# Fitting a minibinder to a helix and strand of a bacterial pyrophosphokinase

This site on bacterial 2-amino-4-hydroxy-6-hydroxymethyldihydropteridine pyrophosphokinase posed a problem of mixed chemistry. Along a helix and a neighboring strand, hydrophobic side chains lay among polar and charged ones, so a binder had to cover the former without stripping the latter of hydrogen-bonding partners.

Target sequence: MVRAFIGIGSNVGDRQAQAERALTHLSQHPQIEILKISRWHETKAVCLPGETQPDFINGAVQIETALMPEALHRTLKQIELRMGREPRPKKWRPRLIDLDLLFYGDQIVETPALKIPHPHAHERLFVLEPLAEIAPDFVHPVLKKAVAKLYRDMLERPQ

Starting minibinder, 85 residues: MKLKKAIMYEGGQPIYFFNDENGNIILLRYDEEEGKAYLRYINLETDLYMELPEPAVEIEKEELTDEKALEIAEKFLEKVEKELQ

Co-folded model of the target and the binder:
């Protein structure tokens, strides 16, 4: 069993319901055990000038898994796809959920299809804030800094 | 209903997933700031996601044991089953 961290994001429809659906899919997978779930954080959408988007909710999940990194990544993408294709009880618009594999133990994977650690995790507050909540002492295997340190560094950056 | 998993988080949110043999799943999430347990019914086979008009139960964190969480979830499932008739 290997410890892994997954980022969750949604900015469409009932965002908390989408995040909870994703957690439920994860919880029912026989090779995944959910260990820690952050609170939901509301974050500003990043837009081009003159555009607006709904704000996101973001969270982080710590799991243990017997899945190899590529299989875990595929499982996450299958959950995203299933949630986007499930029958809508009310609306025509698809629901949007993002499930990002952020870390897989201390492994470093670099293939065209999969990069672990996630290449932008250390520079995104919407990733670091929920991660620091559940795993402040986890050490980034490349940067050799704890998540709490990465988070504090981001808060101290000038504009 | 059988307790499938009990999850308590330091620095995060306490959450339970309760399953039965019929594919019903009850998610219970505890909000420490509000002192409330929020519940949602989920069935992944039918894609039914349901929150009742009163989806929360007031309870102190110290009172929310695994046994109490199961009791709350079972009462919630009974209400859901009545709504689905």
């Amino acid at each position: 069993m290997v410890r892994a961290f997954i980022g969750i994001g949604s900015n469409v429809g009932d965002r908390q319901a989408q995040a909870e659906r994703a957690l439920t899919h994860l919880s029912q997978h026989p090779q995944i055990e959910i260990l820690k779930i952050s609170r939901w954080h509301e974050t500003k959408a990043v837009c081009l000038p003159g555009e607006t988007q709904p704000d996101f909710i973001n969270g982080a999940v710590q799991i243990e898994t017997a899945l190899m990194p590529e299989a875990l990544h595929r499982t996450l993408k299958q959950i995203e796809l299933r949630m986007g294709r499930e029958p809508r009880p009310k609306k025509w618009r698809p629901r949007l959920i993002d499930l990002d594999l952020l870390f897989y133990g201390d492994q470093i994977v670099e293939t065209p299809a999969l990069k672990i650690p996630h290449p932008h995790a250390h520079e995104r507050l919407f990733v670091l804030e929920p991660l620091a909540e559940i795993a402040p002492d986890f050490v980034h295997p490349v940067l050799k800094k704890a998540v709490a340190k990465l988070y504090r560094d981001m808060l101290e950056r000038p504009q | 209903m059988k307790l499938k998993k009990a999850i308590m988080y330091e620095g995060g949110q306490p959450i339970y997933f309760f399953n039965d043999e019929n594919g019903n799943i009850i998610l219970l999430r505890y909000d420490e700031e509000e002192g409330k347990a929020y519940l949602r019914y989920i069935n992944l086979e039918t894609d039914l996601y349901m929150e009742l008009p009163e989806p929360a139960v007031e309870i102190e964190k110290e009172e929310l044991t695994d046994e109490k969480a199961l009791e709350i979830a079972e009462k919630f499932l009974e209400k859901v089953e009545k709504e689905l008739q």

All structures were computed, and every effect came from comparing predictions rather than measurements. Each variant was made from, and judged against, the best design so far, called the reference.

## 1. I15P and Y49Q

Carrying I15P and Y49Q, the binder was predicted to bind far worse than the reference. Its Ile15 had rested on target Ile37 and its Tyr49 on target Arg21, but the variant could not be placed reliably. Proline may have disrupted strand 2, although neither substitution was tested alone.

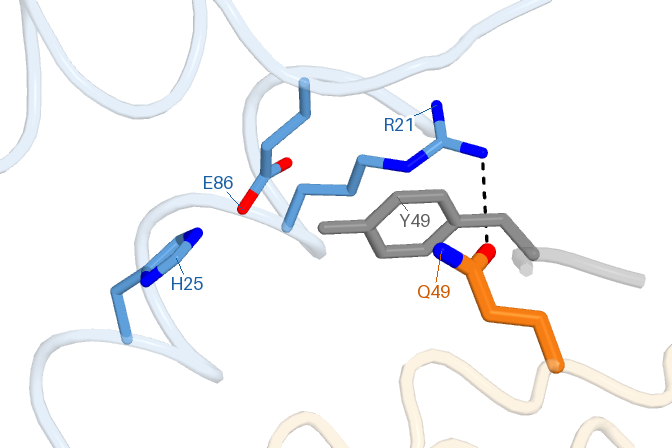
Y49Q near target Arg21, His25 and Glu86, with the old side chain gray, the new one orange and target residues blue. These views use one predicted model apiece and draw its polar contacts as dashes; the text follows the consensus of the predictions, so the two can differ.

## 2. L44Q

L44Q was unfavorable for predicted binding. In a binder loop, Leu44 had lain against target Thr24, His25 and Gln28; with glutamine, the binding mode became uncertain. These polar neighbors apparently offered carbon surfaces better matched by leucine.

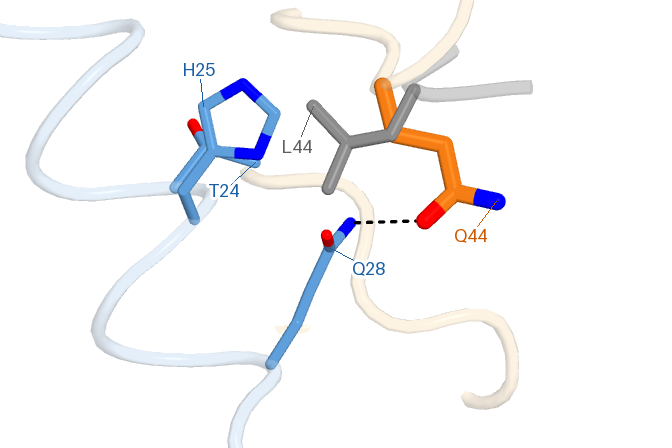
L44Q with target Thr24, His25 and Gln28.

## 3. I25T

Given I25T, the model expected improved binding, and this variant became the reference. On binder strand 3, isoleucine had touched target Thr24 and Gln28. Threonine kept the first contact and hydrogen-bonded to Gln28, a plausible benefit of adding a hydroxyl to a branched side chain. Binder Ile42 also reached target Glu20.

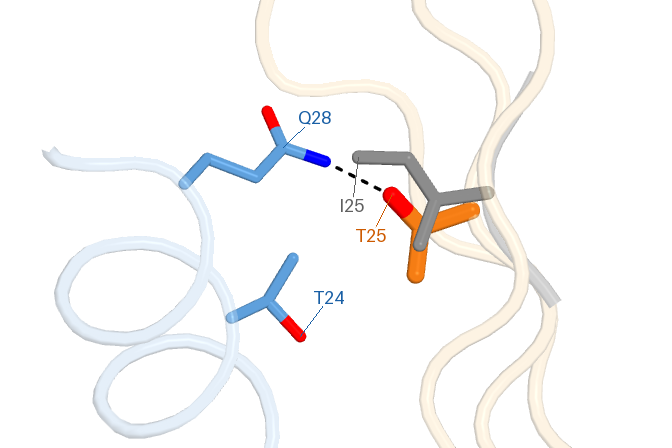
I25T with target Thr24 and Gln28.

## 4. N19Y

With N19Y, predicted binding went down sharply. Asn19, on binder strand 2, had hydrogen-bonded to target Gln28, whereas the variant found no dependable pose. The bulky ring probably could not reproduce the short amide's bond.

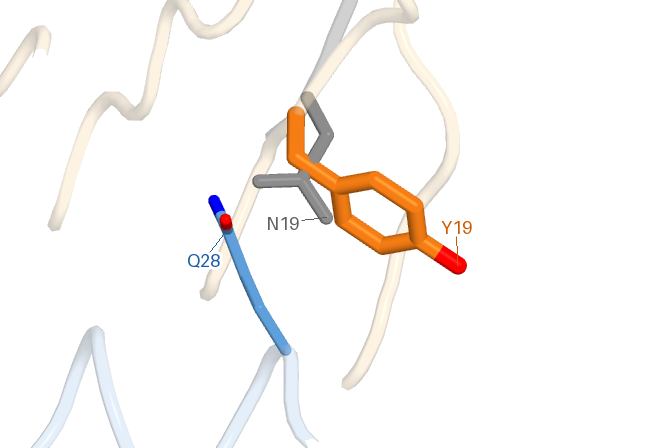
N19Y laid onto the earlier design's pose, beside target Gln28.

## 5. N19E

Carrying N19E, the binder was greatly impaired in modelled binding. Glutamate lost the bond to target Gln28 and found no lasting replacement. Binder Glu45 gained a backbone hydrogen bond to target Arg82, but binder Lys4, Ala6 and Ile42 lost contacts. Together with N19Y, this suggested that asparagine's size and bonding geometry mattered.

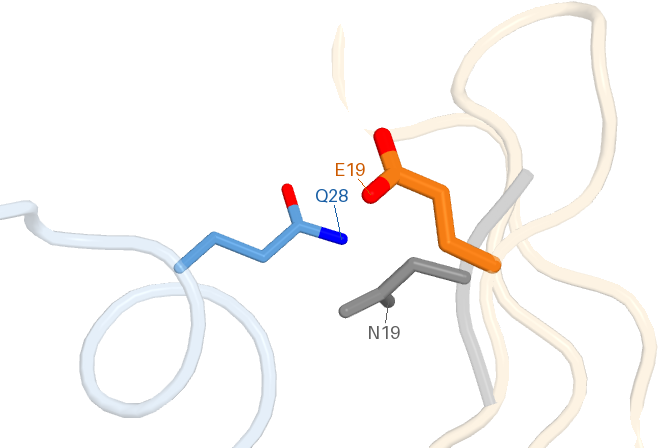
N19E beside target Gln28.

## 6. E60K

E60K was computed to be unfavorable for binding. Neither residue at this binder loop position made a steady target contact. Binder Ile42 lost its contact with target Glu20, but nothing clearly linked that to the charge reversal.

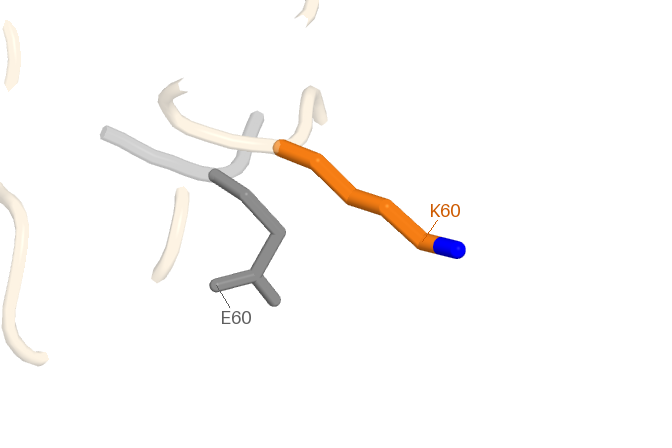
E60K, with no target residue close enough to draw.

## 7. L77F

Given L77F, the model expected essentially unaltered binding, and the reference stayed. Neither leucine nor phenylalanine engaged the target from this position in binder helix 1.

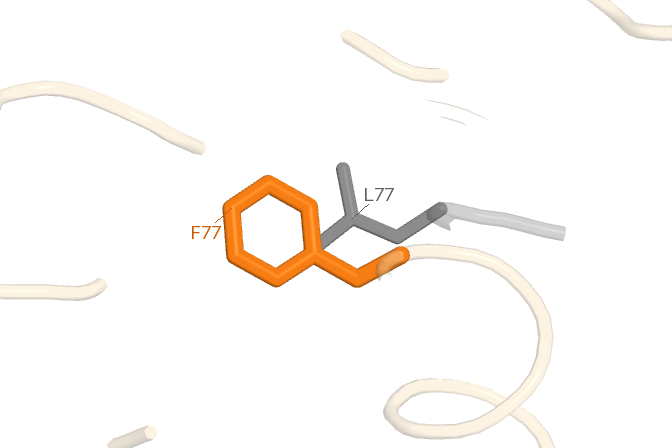
L77F, with no target residue within drawing range.

## 8. P55A

With P55A, predicted binding went up, and the substitution was carried forward. This binder loop position had no steady target contact before or after. Removing proline may have relaxed the backbone, but the contacts did not explain the gain.

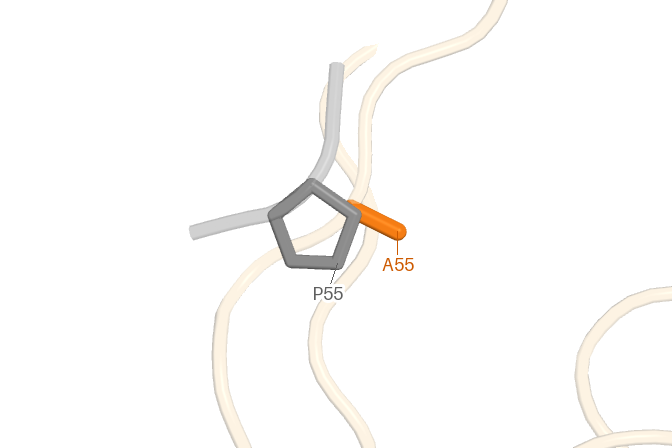
P55A, with no target residue near enough to show.

## 9. K5E and P14D

Carrying K5E and P14D, the binder was greatly improved in predicted binding and became the reference. On binder strand 1, Lys5 had only grazed target Ile34. Glu5 packed against that residue and hydrogen-bonded to its backbone and to target Ser27, as a carboxylate can by accepting bonds from NH and hydroxyl groups.

Binder position 14, on strand 2, still made no steady contact, but neighboring Gln13 gained packing against target Ile37 and Arg39 and a hydrogen bond to the backbone of target Ser38. Replacing proline may have let that loop settle, so either substitution, or both, could have been responsible.

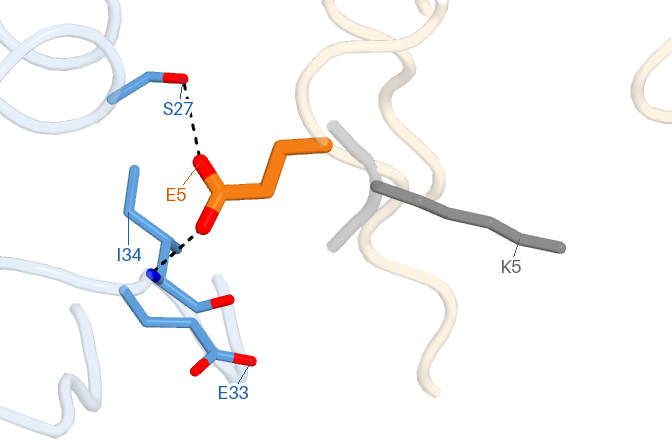
K5E with target Ser27, Glu33 and Ile34.

## 10. L44Q

On the updated reference, L44Q was strongly unfavorable for predicted binding. Glutamine retained contact with target Thr24 and a backbone hydrogen bond to target Arg82, but lost leucine's packing against target His25 and Gln28. Binder Glu54 also approached the like charge of target Glu20. As in variant 2, a nonpolar side chain seemed the better fit.

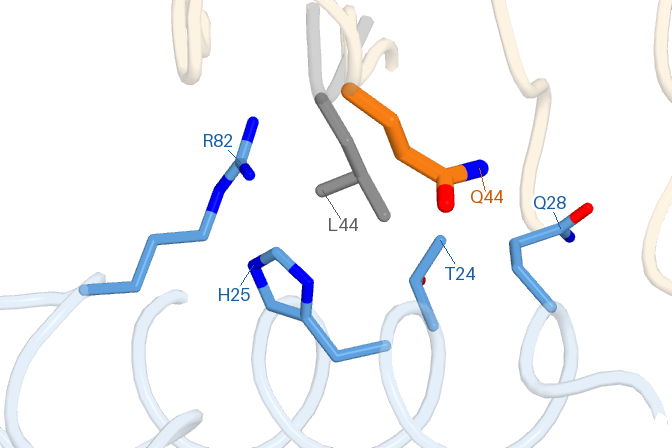
L44Q with target Thr24, His25, Gln28 and Arg82.

## 11. R29E

Given R29E, the model expected diminished binding. Arg29, on binder strand 3, had formed a salt bridge with target Glu20; glutamate put a presumably repulsive negative charge there. Binder Ile15, Phe17 and Arg40 lost packing, and gains such as a hydrogen bond from binder Tyr49 to Glu20 evidently did not compensate.

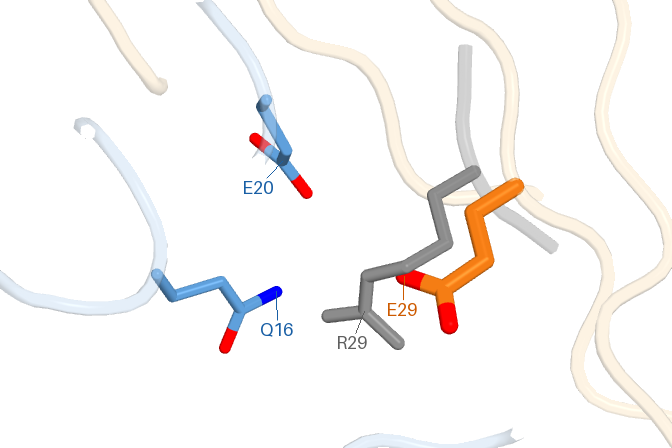
R29E with target Gln16 and Glu20.

## 12. Q13Y and I42T

With Q13Y and I42T, modelled binding fell steeply. Binder Gln13 had lain against target Ile37, Arg39 and Trp40, pairing backbones with Ile37 and hydrogen-bonding to the backbone of target Ser38. Tyrosine held none of these contacts. On binder strand 4, Thr42 kept isoleucine's contact with target Thr24 and added a hydrogen bond, making Q13Y the likelier cause, though it was not isolated.

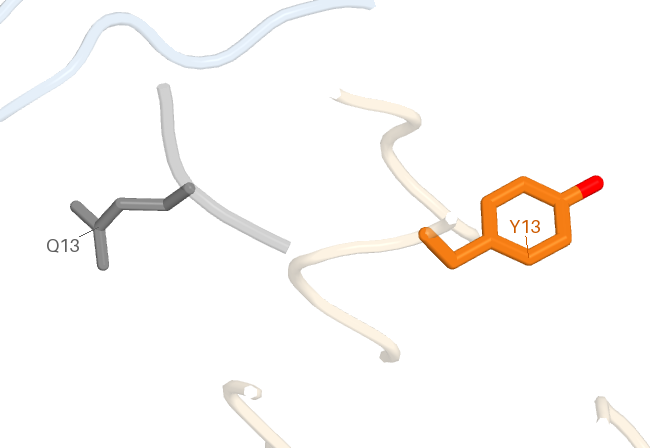
Q13Y, with the old binder laid onto the new pose and no target residue close enough to draw.

## 13. I7M and E45A

Carrying I7M and E45A, the binder was predicted to bind less well than the reference. On binder strand 1, Ile7 had spanned target Ile34, Lys36 and Ile37, while methionine met Ile34 and Leu35. Binder Gln13 and Ile15 also lost packing against Ile37. In a binder loop, E45A removed a faint contact with target Arg82. Uncovering Ile37 may have mattered, but the two effects could not be separated.

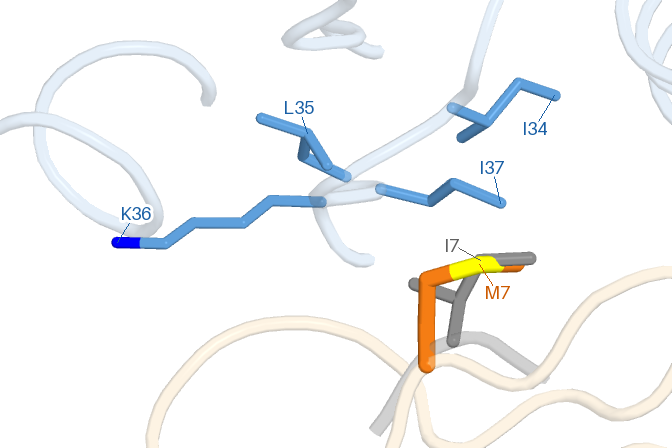
I7M with target Ile34, Leu35, Lys36 and Ile37.

## 14. Q13F

Q13F was highly unfavorable for computed binding. Phenylalanine still touched target Arg39 and Trp40 but lost glutamine's contacts with target Ile37 and Ser38. Binder Tyr9 picked up hydrogen bonds to both backbones without rescuing the variant. The loop appeared to need a slender, polar side chain at position 13.

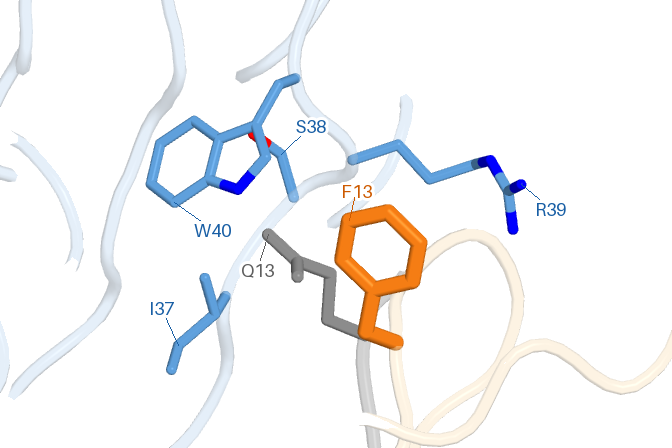
Q13F with target Ile37, Ser38, Arg39 and Trp40.

## 15. T25S and L27I

Given T25S and L27I, both on binder strand 3, the model expected about the same binding, and neither was kept. Ser25 lost threonine's packing against target Thr24 but preserved the hydrogen bond to target Gln28, while Ile27 touched target Glu20 as leucine had. This was consistent with the hydroxyl being the useful feature at position 25.

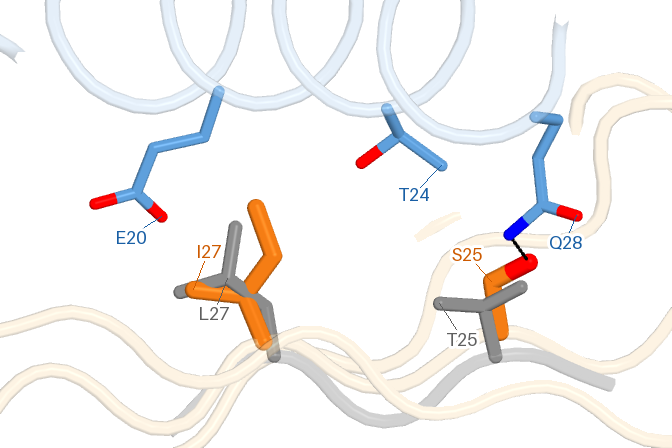
T25S and L27I with target Glu20, Thr24 and Gln28.

## 16. K4L and R29Q

With K4L and R29Q, predicted binding dropped far below that of the reference. Lys4, on binder strand 1, had hydrogen-bonded to the backbone of target Ser27, and binder Arg29 had paired with target Glu20. No reliable complex emerged. Leucine's side chain cannot donate a hydrogen bond and glutamine cannot form a salt bridge, so either loss could have contributed.

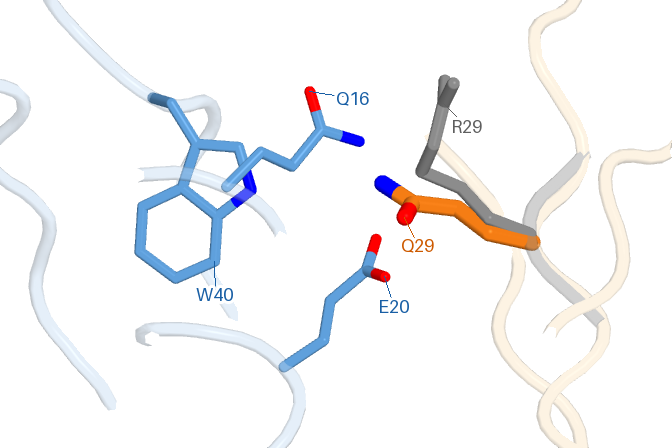
R29Q laid onto the earlier design's pose, with target Gln16, Glu20 and Trp40.

## 17. R40S

Carrying R40S, the binder was about unchanged in predicted binding, and the reference stood. Arg40, on binder strand 4, had touched target Ala17 and formed a salt bridge with target Glu20. Serine hydrogen-bonded to Glu20 instead, as did binder Tyr49. With binder Arg29 still present, these neutral partners may have sufficed.

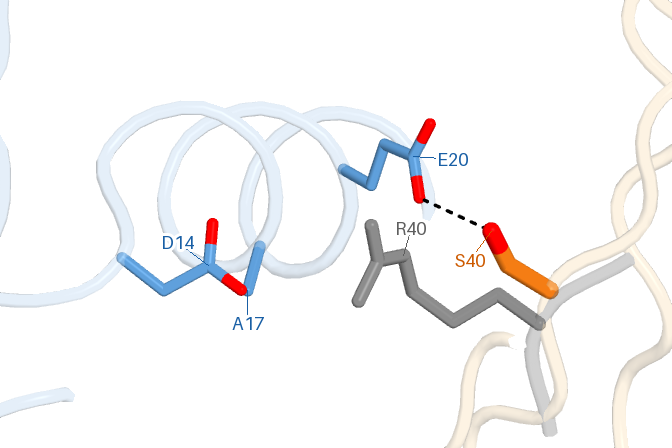
R40S with target Asp14, Ala17 and Glu20.

## The final design and what the target favored

The best design was variant 9, which carried K5E, P14D, I25T and P55A. Its interface was confidently modelled, and it was predicted to bind far better than the starting design.

Final sequence: MKLKEAIMYEGGQDIYFFNDENGNTILLRYDEEEGKAYLRYINLETDLYMELPEAAVEIEKEELTDEKALEIAEKFLEKVEKELQ

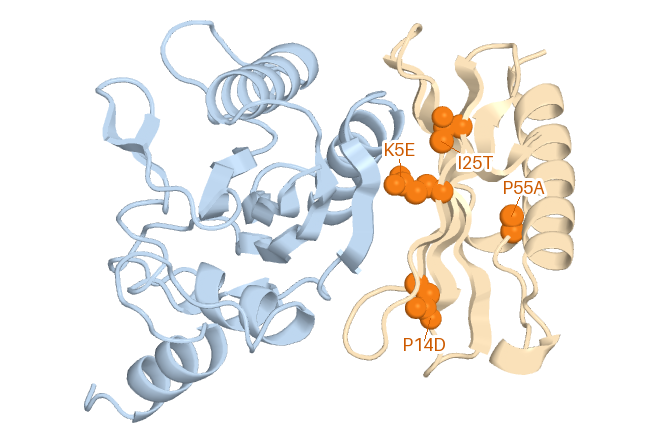
The final complex, with the target pale blue, the binder pale orange and side chains that differ from the start as orange spheres.

Along the target helix, the predictions favored short hydrogen-bonding partners for target Gln28: asparagine at binder position 19 and a hydroxyl at 25. They favored nonpolar leucine at binder position 44, over target Thr24, His25 and Gln28, and arginine at 29 opposite target Glu20, whereas binder position 40 tolerated serine. Binder Phe17 also covered this helix but was never varied.

Along the target strand and adjoining loop, the predictions favored glutamine at binder position 13, bonded to the target backbone. The best design also used Lys4 and Glu5 for hydrogen bonds and Ile7 and Ile15 to cover target Ile37, although these positions were changed only in paired substitutions.

The predictions argued against aromatic rings at binder position 13, tyrosine or glutamate at 19, negative charge at 29 and glutamine at 44. Away from the interface, they preferred alanine to proline at binder position 55 and glutamate to lysine at 60, for reasons the contacts left unexplained.